Q: The target is a chagasin-domain protein of the proteinase inhibitor I42 family, from Paenibacillus, and the binder is an antibody Fv.

Target: MIISIEEKDNGKILRLKKGEAFQITLLENASTGYTWLEEIVSEKNVVLLEKEDYVGNHTVIGGSGVRAWTYTANEAGQRKVRFHYQRPWLQEAVKSFEITVIVI

Starting design: VH: QVQLVQSGAEVKKPGASVKVSCKASGYTSTKELSNWMRQAPGQGLEWMGWIFIPTRNIKYADKFQGRVTFTLDTSISTAYMELSRLRSDDTAVYYCARMDVFRGGLHYWGQGTLVTVSS VL: DVVMTQSPLSLPVTLGQPASISCRSSQSLLYSDGINYLHWYLQKPGQSPQLLIYKASNRASGVPDRFSGSGSGTDFTLKISRVEAEDVGVYYCMQTLEESFTFGQGTKLEIK

The predicted pose of the binder on its target:
Amino acid sequence: MIISIEEKDNGKILRLKKGEAFQITLLENASTGYTWLEEIVSEKNVVLLEKEDYVGNHTVIGGSGVRAWTYTANEAGQRKVRFHYQRPWLQEAVKSFEITVIVI
Amino acid sequence: QVQLVQSGAEVKKPGASVKVSCKASGYTSTKELSNWMRQAPGQGLEWMGWIFIPTRNIKYADKFQGRVTFTLDTSISTAYMELSRLRSDDTAVYYCARMDVFRGGLHYWGQGTLVTVSS
Amino acid sequence: DVVMTQSPLSLPVTLGQPASISCRSSQSLLYSDGINYLHWYLQKPGQSPQLLIYKASNRASGVPDRFSGSGSGTDFTLKISRVEAEDVGVYYCMQTLEESFTFGQGTKLEIK
Repeated sequence: MIISIEEKDNGKILRLKKGEAFQITLLENASTGYTWLEEIVSEKNVVLLEKEDYVGNHTVIGGSGVRAWTYTANEAGQRKVRFHYQRPWLQEAVKSFEITVIVI
Repeated sequence: QVQLVQSGAEVKKPGASVKVSCKASGYTSTKELSNWMRQAPGQGLEWMGWIFIPTRNIKYADKFQGRVTFTLDTSISTAYMELSRLRSDDTAVYYCARMDVFRGGLHYWGQGTLVTVSS
Repeated sequence: DVVMTQSPLSLPVTLGQPASISCRSSQSLLYSDGINYLHWYLQKPGQSPQLLIYKASNRASGVPDRFSGSGSGTDFTLKISRVEAEDVGVYYCMQTLEESFTFGQGTKLEIK
């Protein structure tokens, strides 16, 4: 069973047991040059990134798509999973997203 | 250690194409712009474009639009630059370099690939 | 495209003396985030370019502290406080504010 996390869940604390999975899904308009970038954190082994996908909206030129990250709870501990929405050649993020994952 | 290792020197005739590879090692992240530059003999650096590895979004320099193609094979951590319809003024050393989206600047460079175009 | 203009194009320097290289852009490189998207590279003879300074004033890893970058907006300066023999090569500035990146034409530093 995969727990679904979306933009509305920003700031949420997610409590998991080892082996449980969750997916973060965020809107991204690729035509603008903006993309979601995951911030590097020191507690990488608490959850493992299994898959990252982008699904564009094929029916609307310049329309938004969805970027998705699938994680599995791996080790007991706590990790923040944080993303910044920015143009890759610039440092400024126009918005951010984070959750806190606690694995028992 | 992060390293970029490029394919070897090539000699081509006018009208041909060349494909240069750039293999990365020591990386733990793909959040980078893979850039391509060239340098004609005795000349300065010329930017050709970038590909953003996670999305494969591309920007080509206007001068090369229509002749250059960037591709990635992420299974072997390799970026490619293909330049078609070669002419003698395409003779240059071609470089790949990576820009870290968190720091900026081109922190890692390949060793360069000499492409000679002569009849 | 943003035009990057370096001066001087040729810079003969006596060992141990300071050196200064100017880079001017056709538009401001200071973005609304307070960052100047301007970088400096050195290409030593027979070598690939190497990053010296990123974001106008930050030294890259392993770069000696005799190298410093300054400036903002359209005018930038790379300084070498005491030139050493290993500093010989061509220096380039580069902007990454716009989606299309551009280099300056280069400054060749030589020991006279």

How does the starting design sit?

A: It gathers around a target loop. Target Trp89 lies against VH Leu33, Trp50 and Met99 and VL Glu99 and Phe101, while neighbouring Leu90 meets VL Tyr31 and Tyr37. VH Phe52 covers target Thr35, Leu37 and Pro88. Numbering runs sequentially along each chain. All structures and effects here are computed predictions, not measurements. Each mutant is compared with the template, meaning the best design so far.

Q: Would VL Y31M/F101I make the binder better?

A: Probably not; it looks worse. It removes the rings that touch target Leu90 and Trp89, but the mutant cannot be placed reliably, so its contacts are unknown.

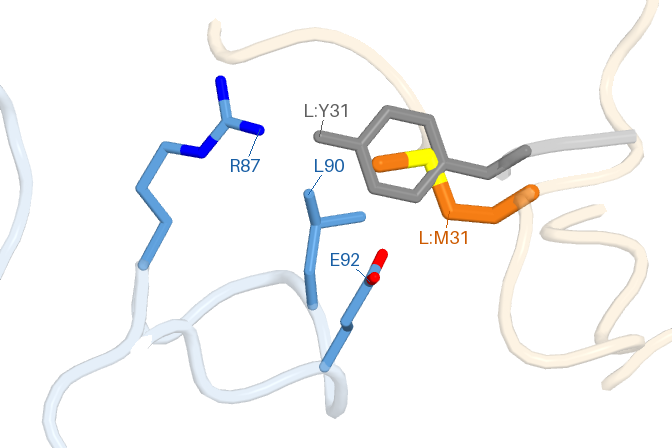
VL Y31M near target Arg87, Leu90 and Glu92, with the old side chain gray, the new one orange and target residues blue. These views use one predicted model apiece and draw its polar contacts as dashes; only those that persist from model to model count as bonds in the text.

Q: VH N57Q with VL F101R would impair recognition. True?

A: True, predicted recognition suffers badly. VH Asn57 only grazes target Ala30, whereas VL Phe101 rests on target Trp89. A charge may be unwelcome in that hydrophobic cluster, though no dependable pose emerges and neither mutation is isolated.

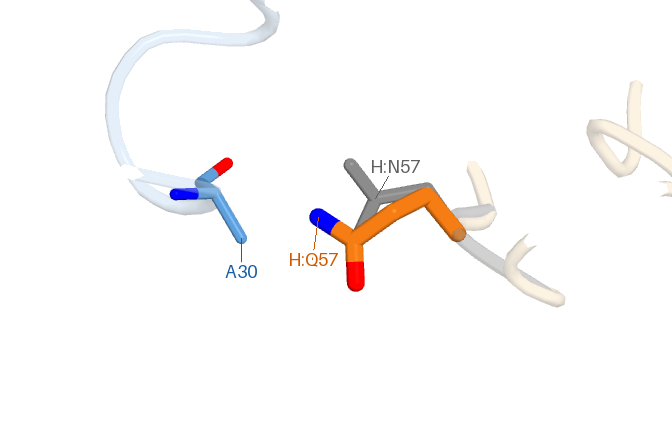
VH N57Q beside target Ala30, with the mutant overlaid on the template's pose.

Q: VL Y31F binds better than the template. Agree or disagree?

A: Agree, it is predicted to bind better and becomes the template. The ring stays on target Leu90 without its hydroxyl. Elsewhere, VH Asn57 gains hydrogen bonds to target Glu28 and Thr35, VH Trp50 reaches target Gly33, and VL Asp33 escapes the like charge of target Glu92. These shifts apparently outweigh losses such as the backbone hydrogen bond from VH Val101 to target Gln91.

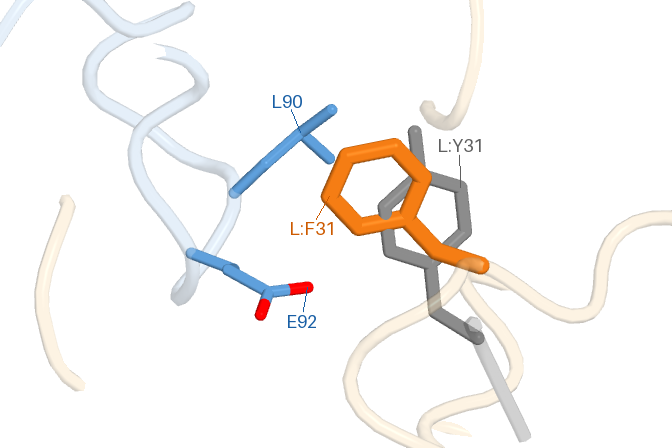
VL Y31F with target Leu90 and Glu92.

Q: How would binding shift with VH I58T?

A: It would likely weaken sharply. Neither side chain holds a steady contact with the target, so the effect seems indirect. VH Asn57 loses its bond to target Glu28, VH Trp50 leaves target Gly33, and VL Asp33 again approaches target Glu92.

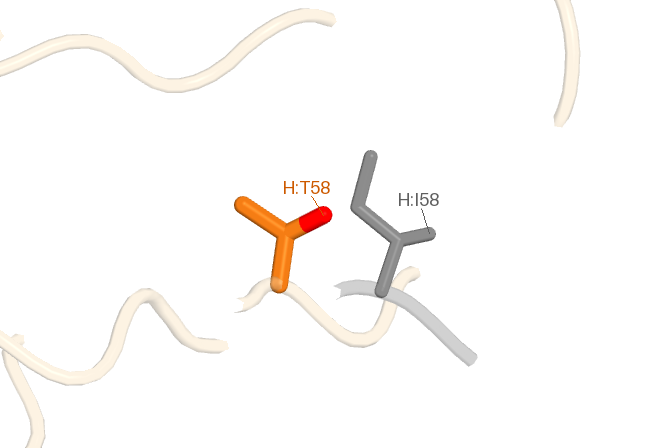
VH I58T, with no target residue close enough to draw.

Q: Does VL E98D/E99P cost any binding?

A: No, it gains predicted binding, and both mutations join the template. VL Asp98 gives up faint contacts. VL Pro99 trades glutamate's touch on target Thr32 and salt bridge to Arg87 for packing against Arg87 and Trp89, while VH Val101 regains its bond to target Gln91. Proline may stiffen the loop and offer a nonpolar face, but its share of the gain is unknown.

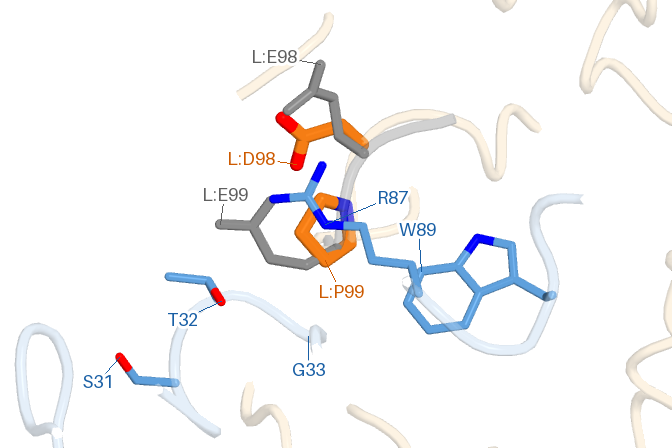
VL E98D/E99P with target Thr32, Arg87 and Trp89.

Q: If VH V101F were built, would it beat the template?

A: Probably not; it would fall short. The ring keeps target Pro88 and reaches Leu37 and Gln86, but loses valine's packing on Trp89 and backbone bond to Gln91. Its bulk may push the binder's loop out of position.

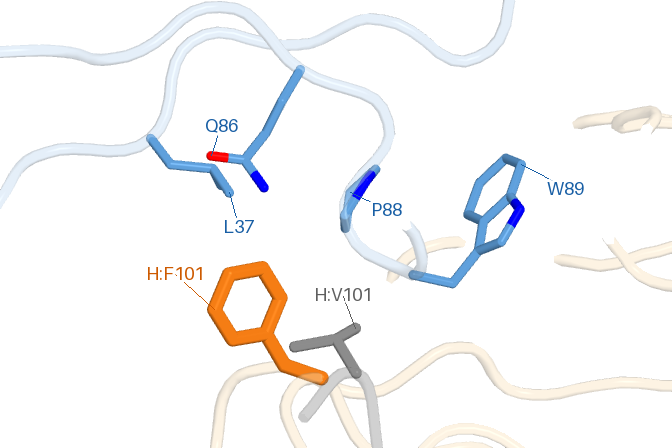
VH V101F with target Leu37, Gln86, Pro88 and Trp89.

Q: Would VH F52W improve the binder?

A: Probably not; it looks unchanged, so the template keeps phenylalanine. Tryptophan still covers target Leu37 and Pro88, although target Thr35 loses both this contact and its bond to VH Asn57. A larger aromatic seems tolerated.

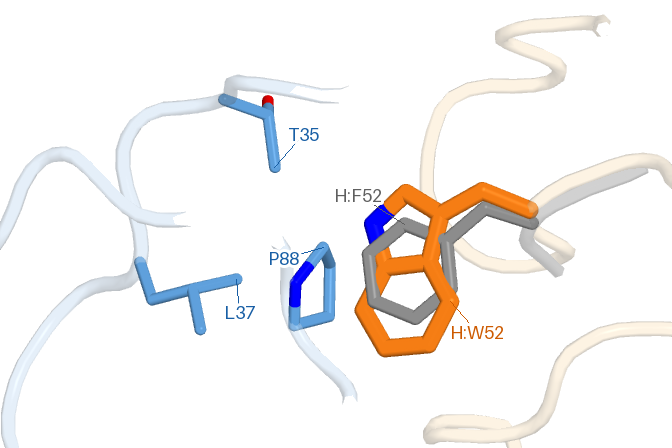
VH F52W with target Thr35, Leu37 and Pro88.

Q: VH I58T with VL Y37M would impair recognition. True?

A: Not true; predicted recognition improves, and this becomes the template. VL Met37 keeps tyrosine's packing on target Leu90 but drops its hydrogen bond to the Gln91 backbone. VL Asp33 and Ile35 also loosen from target Gln91, and VH Thr58 just brushes target Ala30. These contacts do not explain the gain. Since VH I58T alone hurts an earlier template, VL Y37M or the changed context may be responsible.

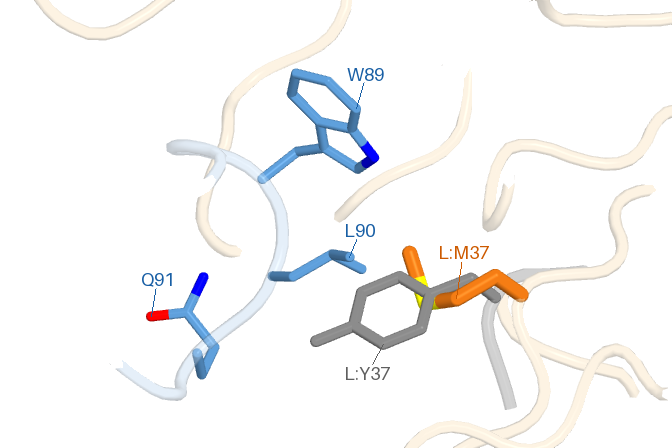
VL Y37M with target Trp89, Leu90 and Gln91.

Q: VL F31R/D33T is a better binder than the template. Agree?

A: Disagree; it is expected to bind far worse. VL Phe31 lies against target Leu90 and Glu92, while VL Asp33 hardly reaches target Gln91. Losing the ring is a plausible cause, but the mutant's placement is too uncertain to tell.

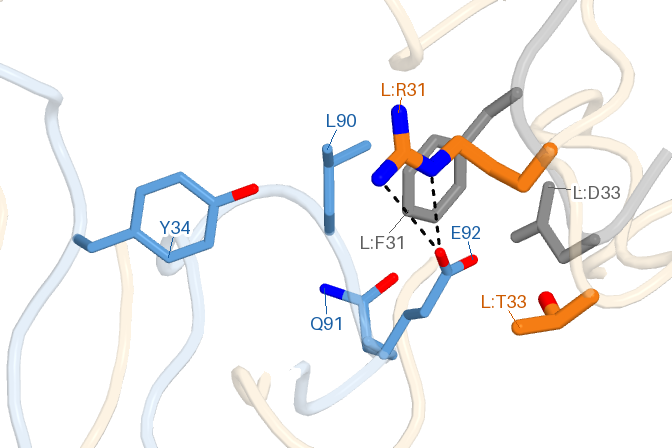
VL F31R/D33T with target Tyr34, Leu90, Gln91 and Glu92.

Q: How would binding respond to VH F52L?

A: It would likely weaken greatly. Leucine keeps target Pro88 but loses Thr35 and Leu37, and VH Asn57 slips off target Ala30. VH Lys31 picks up target Leu37, evidently without compensating. As tryptophan is tolerated, this patch seems to need a broad ring rather than just a hydrophobic side chain.

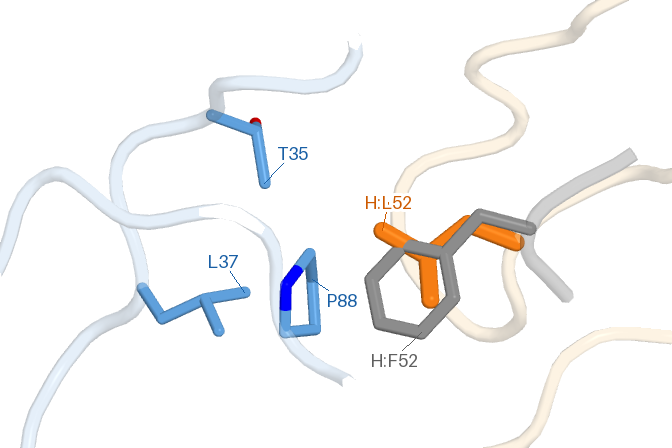
VH F52L with target Thr35, Leu37 and Pro88.

Q: Does VH N57Q with VL S32I cost anything?

A: Yes, much predicted binding is lost. In this template, VH Asn57 hydrogen-bonds to target Glu28, Thr35 and Arg67; glutamine, one carbon longer, merely skims Gly33. VL Ile32 replaces serine's hydrogen bond to target Glu92 with packing. Either loss of polar pairing could matter.

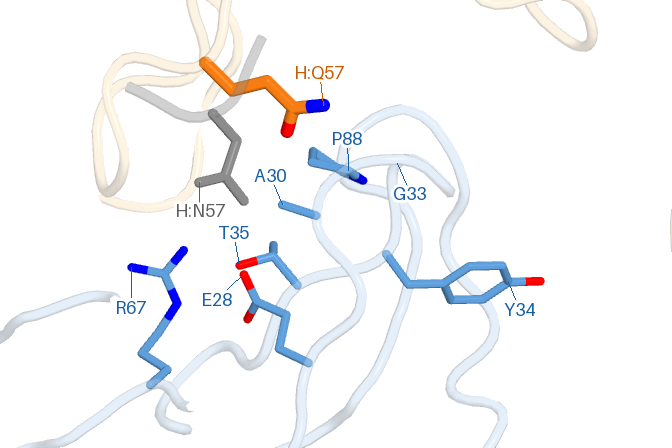
VH N57Q with target Glu28, Gly33, Thr35 and Arg67.

Q: Would a mutant built with VH N57Y and VL P99K beat the template?

A: Probably not; it would fall far short. It gives up the compact hydrogen-bonding asparagine and the proline lying against target Thr32, Arg87 and Trp89. Tyrosine may crowd its site and lysine may repel target Arg87, but there is no trustworthy pose to check.

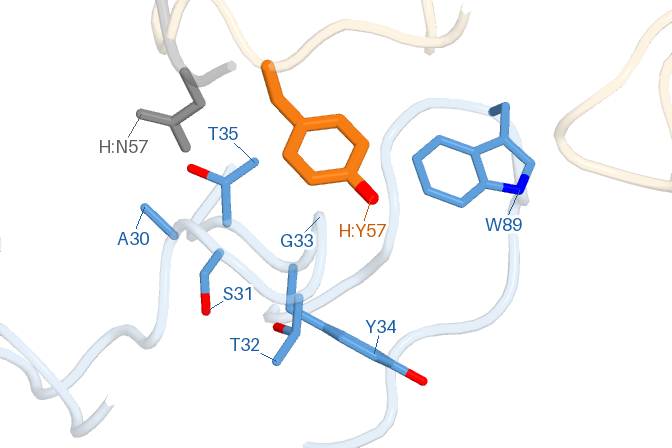
VH N57Y with target Ala30, Gly33 and Thr35.

Q: Would VH F52M/N57S make a better binder?

A: Probably not; it looks much worse. VH Met52 touches target Gly33, Thr35 and Pro88 but misses Leu37, as leucine does. VH Ser57 keeps the bonds to target Glu28 and Arg67 but loses Thr35 and Ala30. The missing ring may matter again, though the mutations cannot be separated.

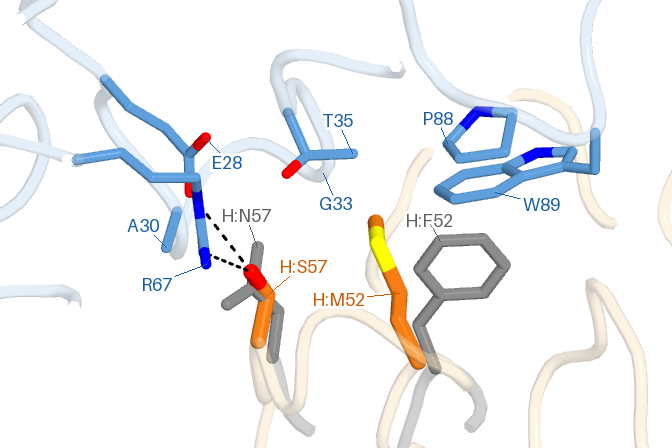
VH F52M/N57S with target Glu28, Gly33, Thr35, Arg67 and Pro88.

Q: VL F31M/F101Y would impair recognition. True?

A: True, and severely in the prediction. The mutations remove the ring on target Leu90 and add a hydroxyl to the one on target Trp89. Either could disturb nonpolar packing, but the new contacts are unresolved.

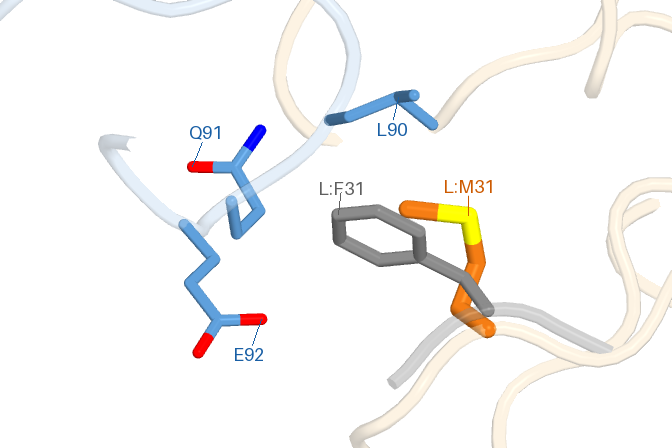
VL F31M with target Leu90, Gln91 and Glu92, overlaid on the template's pose.

Q: VH N57L/T58I binds better than the template. Agree or disagree?

A: Disagree; modelled binding is worse. VH Leu57 lies against target Ala30, Gly33 and Thr35, but its side chain cannot make asparagine's hydrogen bonds. VH Ile58 grazes target Ala30 as threonine does, so the lost bonds are the likelier cause.

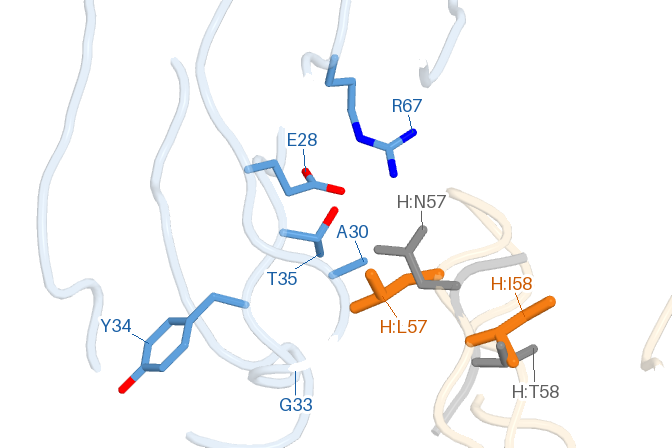
VH N57L/T58I with target Glu28, Ala30, Gly33, Thr35 and Arg67.

Q: Which design comes out best overall?

A: The one carrying VH I58T and VL Y31F/Y37M/E98D/E99P, predicted to bind far better than the start, with a confidently modelled interface.

Final design: VH: QVQLVQSGAEVKKPGASVKVSCKASGYTSTKELSNWMRQAPGQGLEWMGWIFIPTRNTKYADKFQGRVTFTLDTSISTAYMELSRLRSDDTAVYYCARMDVFRGGLHYWGQGTLVTVSS VL: DVVMTQSPLSLPVTLGQPASISCRSSQSLLFSDGINMLHWYLQKPGQSPQLLIYKASNRASGVPDRFSGSGSGTDFTLKISRVEAEDVGVYYCMQTLDPSFTFGQGTKLEIK

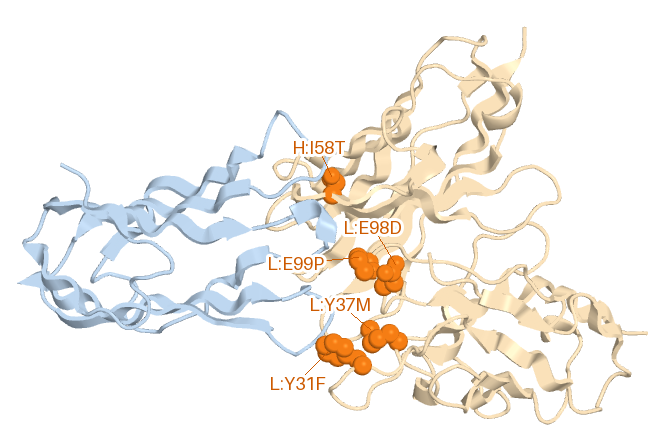
The final complex, with the target pale blue, the binder pale orange and the changed side chains as orange spheres.

Q: What does this target want from a binder?

A: The predictions favor a nonpolar cradle for target Trp89, made from VH Leu33, Trp50, Met99 and Val101 and VL Pro99 and Phe101, with VL Phe31, Met37 and Leu97 covering target Leu90. They favor an aromatic at VH 52 spanning target Leu37 and Pro88, and a compact valine at VH 101, whose backbone bonds to target Gln91. Small polar residues complete the interface: VH Asn57 pairs with target Glu28, Thr35 and Arg67, and VL Ser32 with target Glu92.

They disfavor leucine at VH 52 and phenylalanine at VH 101. Replacing VH Asn57 or VL Phe101, or removing the ring at VL 31, also looks risky, though that evidence comes entirely from paired mutations. VH Thr58 is supported only in combination, alongside VL Met37.